Client: The target is a bacterial Archease domain-containing protein.

Target sequence: MPYSYCEHVSDIGIRAEGPDLKSAFNEGVSAMLNVMFDTSTIGEGEVREILAEAPEIETLFVEVLNEVLSIQGLDELAFKRIETFEIERTAGGFRYSGIAFGEKFDRTRHGVRTEVKGATYSGLKYNHGANGTHALECVLDV

Starting minibinder: NDEERRRITREAFRLFRKLYRELRKVKKGHHHHHHHHFEEAEEELSEFLEENRDNLSPSSFNIVQRALDTIVKIYEALQ

Structure prediction before any mutation:
């Protein structure tokens, strides 16, 4: 038999809430980062802009998560947190701007947990409830 | 008005991005002329935040101010 198949490890779903949309995005990014690291082990001596665009709020959330992952991989960083600056309606949908704070990745100091390969469109939801709460959900490919 | 406040908010972020770009140039090792450009960009953002505090939300002000402080610490560590 020249090849075979292995059982796939289950992915992780995240759900984040906030009293406004910016807070919900911040919490969603925090959820993903804490899947990857113990963020209490990460300092804030580096900054990066996070920019994304998408047709809908829920797809924007996925784009932001994947941009965070992309920059971490490209610049060899571990992010501690994000601060969402603006989420603006545009002609084509929405535009996100924010600032991520972290430091150079150090496998020996940072509490490495689970590799996240990407945020996916699986289980993707955005709800703005009657109580004013904003909720975002998606599935991470781990 | 809301349009003016939105313009000021976008300008704060633009000035942060400008300052970050100048930091990158200093990190690449063109120190003499890039130090001057960095210091001008830092002063420009700092003065903009002070002059426009009333037209920025506390959140927007604090986010950009913290980013400014972080960039300045990185710059000082390179000296």
């Amino acid at each position: 038999m020249p090849y075979s198949y292995c059982e796939h490890v289950s992915d992780i779903g995240i759900r984040a809430e906030g009293p406004d949309l910016k807070s919900a995005f911040n919490e969603g990014v925090s959820a993903m980062l804490n899947v990857m690291f113990d963020t209490s082990t990460i300092g804030e001596g580096e900054v990066r802009e996070i920019l994304a665009e998408a047709p809908e709020i829920e797809t924007l959330f996925v784009e932001v998560l994947n941009e965070v992952l992309s920059i971490q991989g490209l610049d060899e960083l571990a992010f501690k947190r994000i601060e969402t600056f603006e989420i603006e309606r545009t002609a084509g949908g929405f535009r996100y701007s924010g600032i991520a704070f972290g430091e150079k990745f150090d496998r020996t100091r940072h509490g490495v947990r689970t590799e996240v390969k990407g945020a996916t469109y699986s289980g993707l939801k955005y709800n703005h409830g009657a109580n004013g709460t904003h909720a975002l959900e998606c599935v991470l490919d781990v | 008005n809301d349009e003016e406040r939105r313009r000021i908010t976008r300008e704060a972020f633009r000035l942060f991005r400008k300052l970050y770009r100048e930091l990158r140039k200093v990190k690449k090792g063109h120190h003499h002329h890039h130090h001057h450009h960095f210091e001008e960009a830092e002063e420009e953002l700092s003065e903009f935040l002070e002059e426009n505090r009333d037209n920025l939300s506390p959140s927007s002000f604090n986010i950009v101010q913290r980013a400014l402080d972080t960039i300045v610490k990185i710059y000082e560590a390179l000296q």

Consultant: All structures and outcomes here are computed rather than measured, and each design is judged at its predicted interface.

Client: The first trial makes T9->V and Y20->M in the binder's first helix. How does it fare?

Consultant: The pair is computed to be favorable and becomes the incumbent. V9, lacking threonine's hydroxyl, still rests against target F85 and E86. M20 gives up tyrosine's hydrogen bond and packing with target R48 and meets V47 instead, as does binder F16. The salt bridge to target E49 passes from binder R17 to R24. More nonpolar contact around V47 may help, but neither replacement can be credited alone.

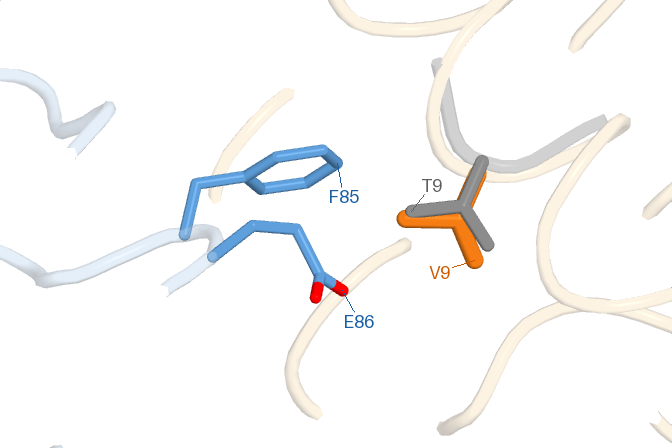
T9->V beside target F85 and E86, with the old side chain gray, the new one orange and target residues blue. Dashes in these pictures mark polar contacts in a single prediction; some don't hold up in repeat predictions, and the text doesn't count them.

Client: What about I63->E, in the third helix?

Consultant: It is inferior by the score. Isoleucine lies against target E83, F85 and I99, whereas glutamate only grazes K22, E83 and T84, and the binder shifts. A charge probably suits this largely nonpolar spot poorly, especially beside the acidic E83.

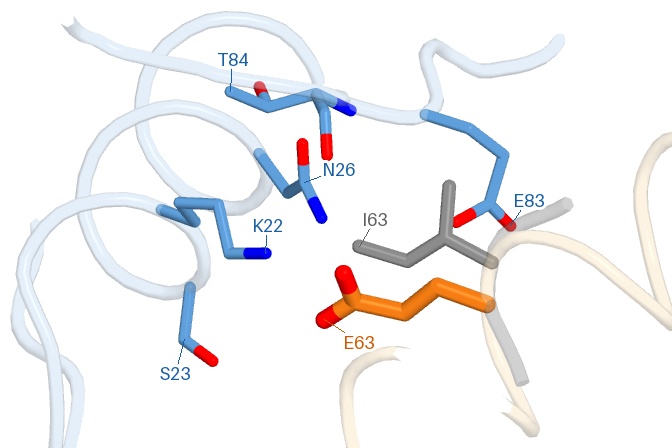
I63->E near target K22, E83 and T84, with the old binder laid onto the new pose.

Client: And A67->I with T70->S, on that same helix?

Consultant: Together they are computed to be unfavorable. The binder moves, and I67 meets target E83, F85 and I99 where alanine met I99 and F101. S70 hydrogen-bonds to target R81 and touches F101, leaving threonine's contacts with G45, E46 and V47. Either change could be responsible.

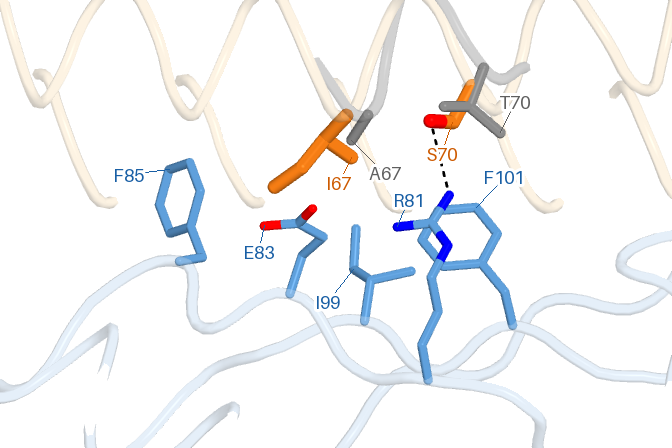
A67->I and T70->S with target R81, E83, F85, I99 and F101, the old binder laid onto the new pose.

Client: How does F13->H with T70->I compare?

Consultant: The incumbent remains superior by the score. Binder F13 spreads across target L51, F85, S97, G98 and I99, while the smaller, more polar histidine reaches only F85 and S97. I70 keeps threonine's partners and adds target E44 and F101. Polarity at 13 could be the cost, though the replacements are not separated.

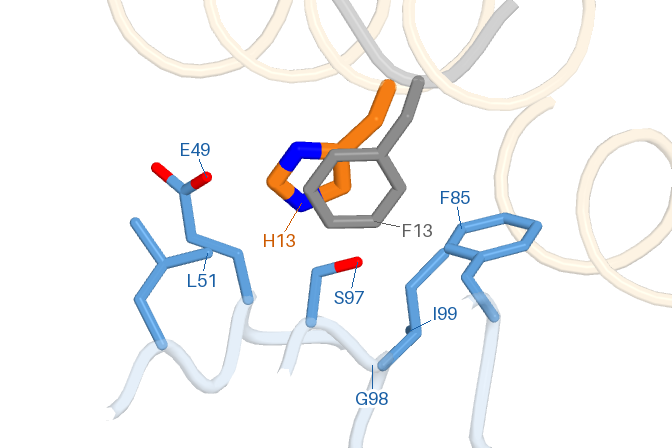
F13->H among target L51, F85, S97, G98 and I99.

Client: Suppose A67->I is made alone.

Consultant: That is computed to be unfavorable too, so it needs no help from S70 to do harm. Isoleucine keeps target I99 but exchanges F101 for E83, and as the pose shifts, binder F16 leaves target V47 and E49. I infer that a branched side chain is too bulky where this helix lies close to the target's strands.

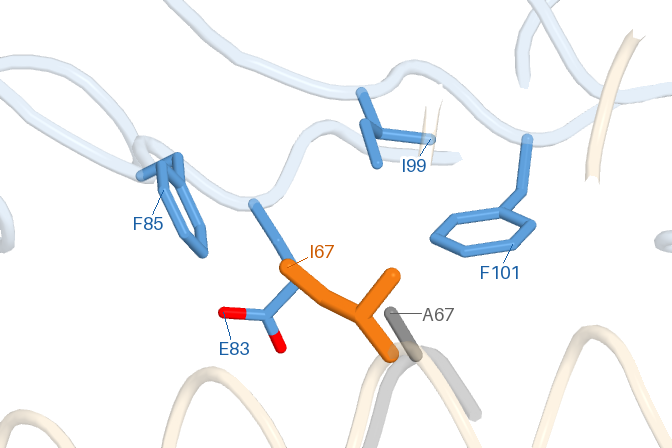
A67->I with target E83, F85, I99 and F101, the old binder laid onto the new pose.

Client: What does I63->F do?

Consultant: It is far inferior by the score. The ring abandons target E83, F85 and I99 for K22 and S23 on a target helix, and the binder is displaced. Being hydrophobic is apparently not enough here: a large, flat ring seems not to fit where isoleucine does.

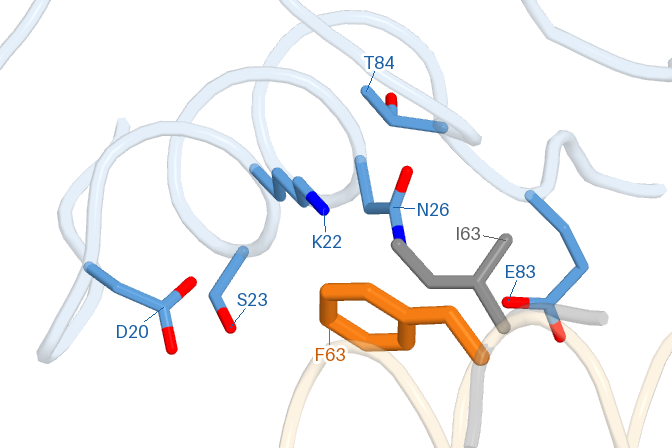
I63->F near target K22, S23 and E83, with the old binder laid onto the new pose.

Client: And A67->G?

Consultant: The computed effect is unfavorable. Without alanine's methyl group, the position loses target I99 and only brushes F101, and the pose changes. Glycine also tends to destabilize helices. With isoleucine inferior as well, alanine looks like the size this spot accommodates.

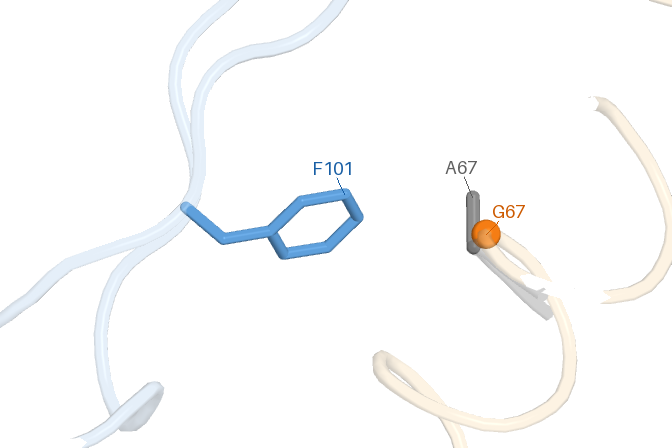
A67->G beside target F101, with the old binder laid onto the new pose.

Client: Back on the first helix, how does F13->L fare?

Consultant: It is superior by the score and becomes the incumbent. Of phenylalanine's target partners, leucine retains only F85, giving up L51, S97, G98 and I99. The binder settles differently: its F16 moves from target V47 and E49 to F85, its M20 reaches E49, and its R17 regains the salt bridge there. The third helix now sits toward target K22, E83 and F101.

A smaller nonpolar side chain may let the helices seat better. However, similar first-helix movements accompany several inferior variants, so the contacts alone do not explain the gain.

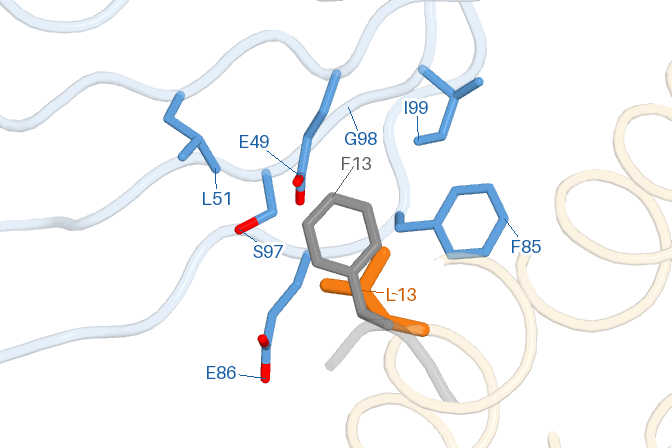
F13->L among target L51, F85, S97, G98 and I99.

Client: With L13 in place, what about I63->A?

Consultant: This replacement is computed to be unfavorable. Isoleucine now contacts target K22, E83, T84 and F85, and alanine keeps just F85. New hydrogen bonds, from binder S59 to target K22 and binder S60 to target E86, apparently do not make up for the lost packing. Position 63 seems to need a medium-sized aliphatic group.

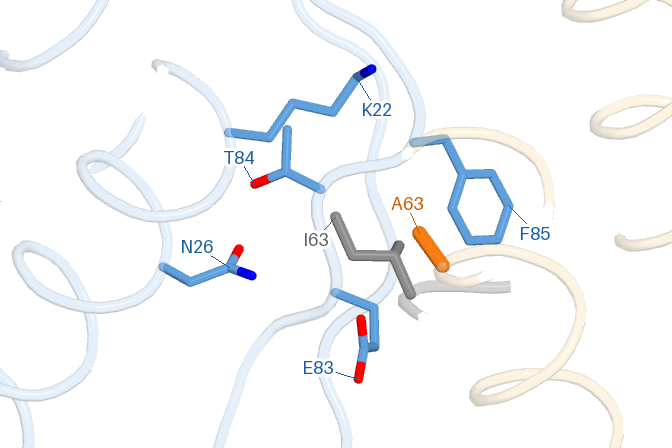
I63->A with target K22, E83, T84 and F85.

Client: And S59->V with S60->N, just before it in the helix?

Consultant: The score is essentially unchanged, so the incumbent stays. V59 replaces a hydrogen bond to target D20 with simple contact, N60 preserves serine's hydrogen bond to target K22, and binder I63 loses touch with target E83. This edge appears tolerant, unless opposing effects cancel.

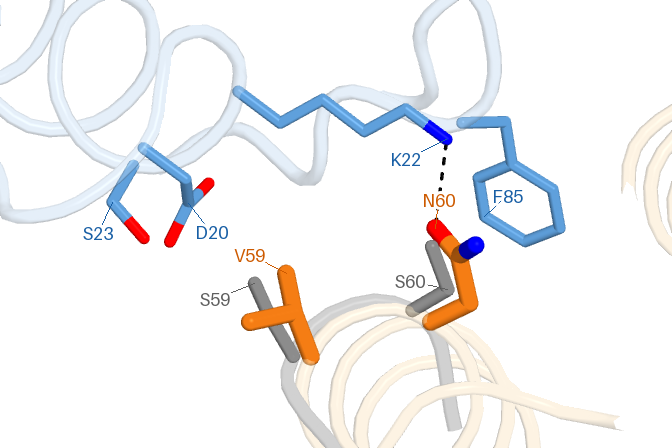
S59->V and S60->N near target D20, K22 and S23.

Client: What happens with V9->A and R10->F?

Consultant: They are computed to be strongly unfavorable. Phenylalanine cannot replace arginine's salt bridge to target E88 and finds no lasting partner. A9 touches target F85 instead of E86, and in the shifted pose binder F16 loses F85 while binder M20 loses target R48 and E49. The missing charge pair is a plausible cause, but the smaller residue at 9 may share the blame.

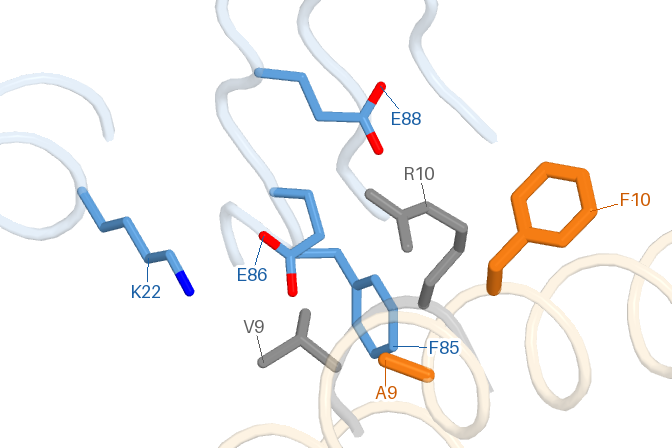
V9->A and R10->F with target F85, E86 and E88.

Client: How about M20->V together with R66->P?

Consultant: By the score, this variant is far inferior. Binder M20 stretches along target V47, R48 and E49, while the shorter valine reaches only V47. Binder R66 forms a salt bridge with target E83, despite the like charge of R81 nearby, and proline makes no stable contact. Proline also lacks the backbone NH that a helix needs, so it may distort the third helix. The share of each replacement is unknown.

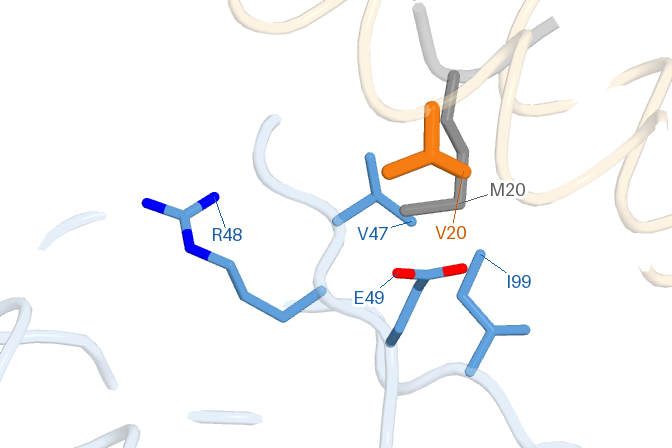
M20->V alongside target V47, R48, E49 and I99.

Client: What of S46->T and E47->R, in the binder's second helix?

Consultant: The pair is computed to be neutral and is not carried forward. Neither position holds a consistent contact with the target, before or after, which probably explains why even a charge reversal makes little difference.

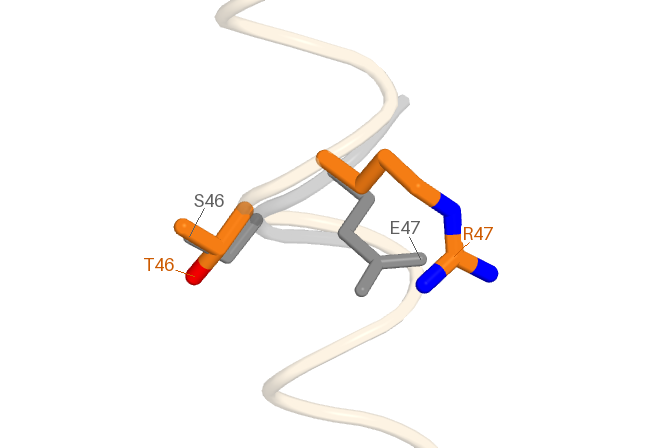
S46->T and E47->R, with no target residue close enough to be drawn.

Client: And A12->S, in the first helix?

Consultant: It is level with the incumbent by the score, so A12 stays. Alanine and serine both merely skim target F85, and the added hydroxyl seems to have little to gain or disturb.

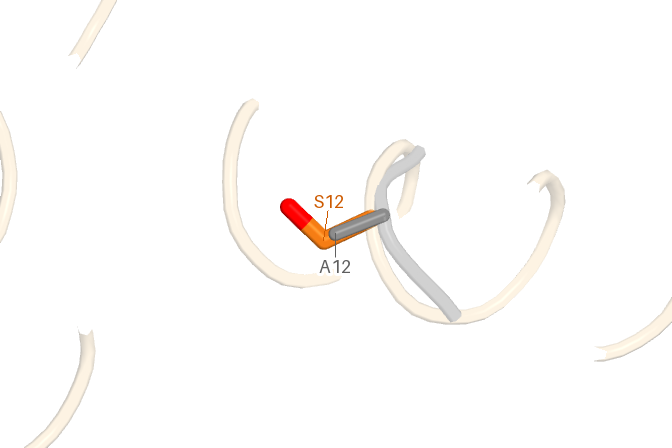
A12->S, with no target residue near enough to be shown.

Client: What comes of I63->Q with I71->P?

Consultant: The combination is computed to be very unfavorable, and the binder cannot be placed reliably, so there are no new contacts to interpret. Glutamine puts a polar group where isoleucine meets target K22, E83, T84 and F85. Binder I71 has only glancing contact with target V47 and F101, but proline there could break the helix. Either might suffice.

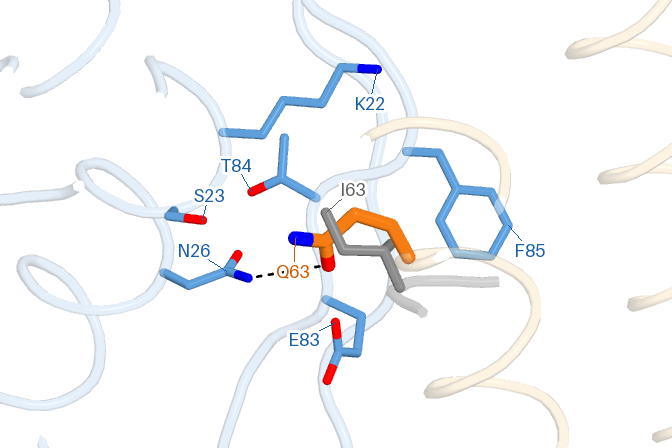
I63->Q near target K22, E83, T84 and F85.

Client: How does T70->K fare?

Consultant: Far inferior by the score, with no trustworthy binding position predicted. In the incumbent, threonine sits against target E44 and F101 and hydrogen-bonds to R81. A long, positive lysine might crowd that site and repel R81, although this is inferred from the incumbent's structure alone.

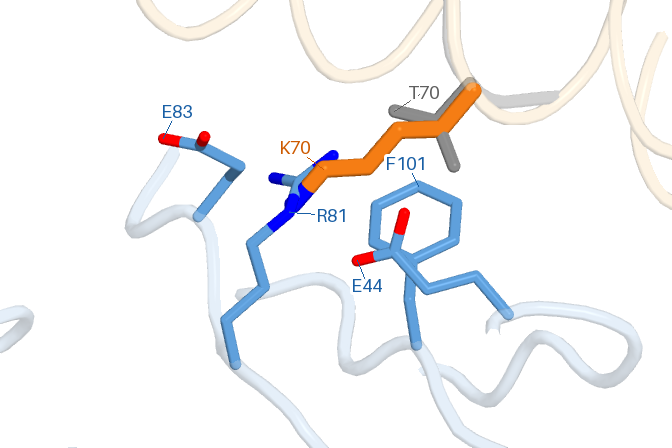
T70->K near target E44, R81, E83 and F101, with the variant laid onto the earlier design's pose.

Client: And V9->L with A67->K?

Consultant: These are computed to be strongly unfavorable, and the placement is again too uncertain to read. Leucine enlarges the side chain beside target E86. Lysine brings length and charge to where alanine nestles against target E83, F85 and F101. The earlier results at 67 make lysine the likelier culprit, but this trial does not isolate it.

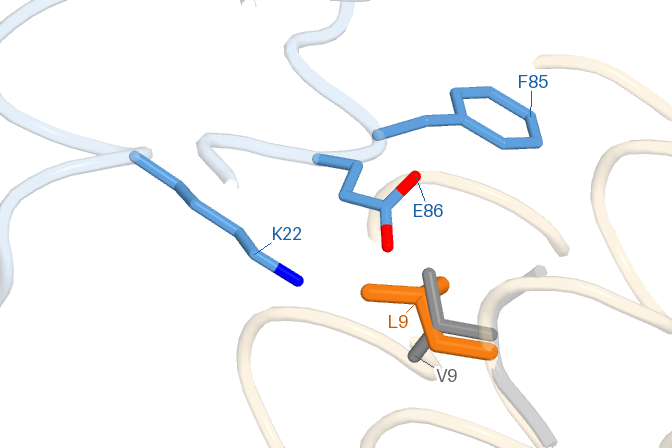
V9->L near target K22, F85 and E86, with the variant laid onto the earlier design's pose.

Client: Which design is best overall?

Consultant: The one carrying T9->V, Y20->M and F13->L. It is far superior to the start by the score, and its interface is predicted with confidence.

Final sequence: NDEERRRIVREALRLFRKLMRELRKVKKGHHHHHHHHFEEAEEELSEFLEENRDNLSPSSFNIVQRALDTIVKIYEALQ

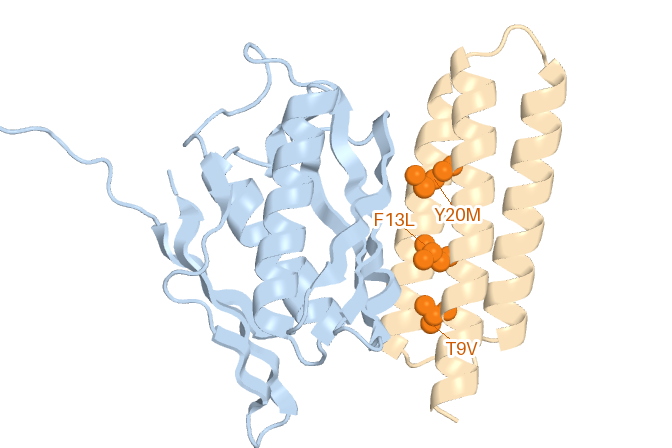
The whole final complex, with the target pale blue, the binder pale orange and side chains that differ from the start as orange spheres.

Client: What does this target want from a binder?

Consultant: The predictions favor well-sized nonpolar side chains, presented by the first and third helices, over the target's strands around F85, I99 and F101. Binder L13, F16, I63, V64 and A67 gather around F85. The clearest preferences are leucine over phenylalanine at 13, isoleucine over alanine, phenylalanine or glutamate at 63, and alanine over glycine or isoleucine at 67. Binder T70, compact and able to hydrogen-bond with target R81, is favored over lysine. V9 beside target E86 and M20 along target V47 to E49 are favored as a pair.

Around this core, the best model pairs basic binder residues with target glutamates: R10 with E88, R17 with E49, K27 with E46 and R66 with E83. None of these is tested alone. Binder positions 12, 46, 47, 59 and 60 appear to tolerate the replacements tried.

The predictions argue against charge or extra bulk at 63 and 67, against stripping those positions down, and against lysine at 70. Proline in the third helix and loss of R10 are also suspect, though both appear only in paired replacements. Fit seems to matter more than breadth of contact, since L13 touches less of the target than F13 and is still predicted to make the better binder.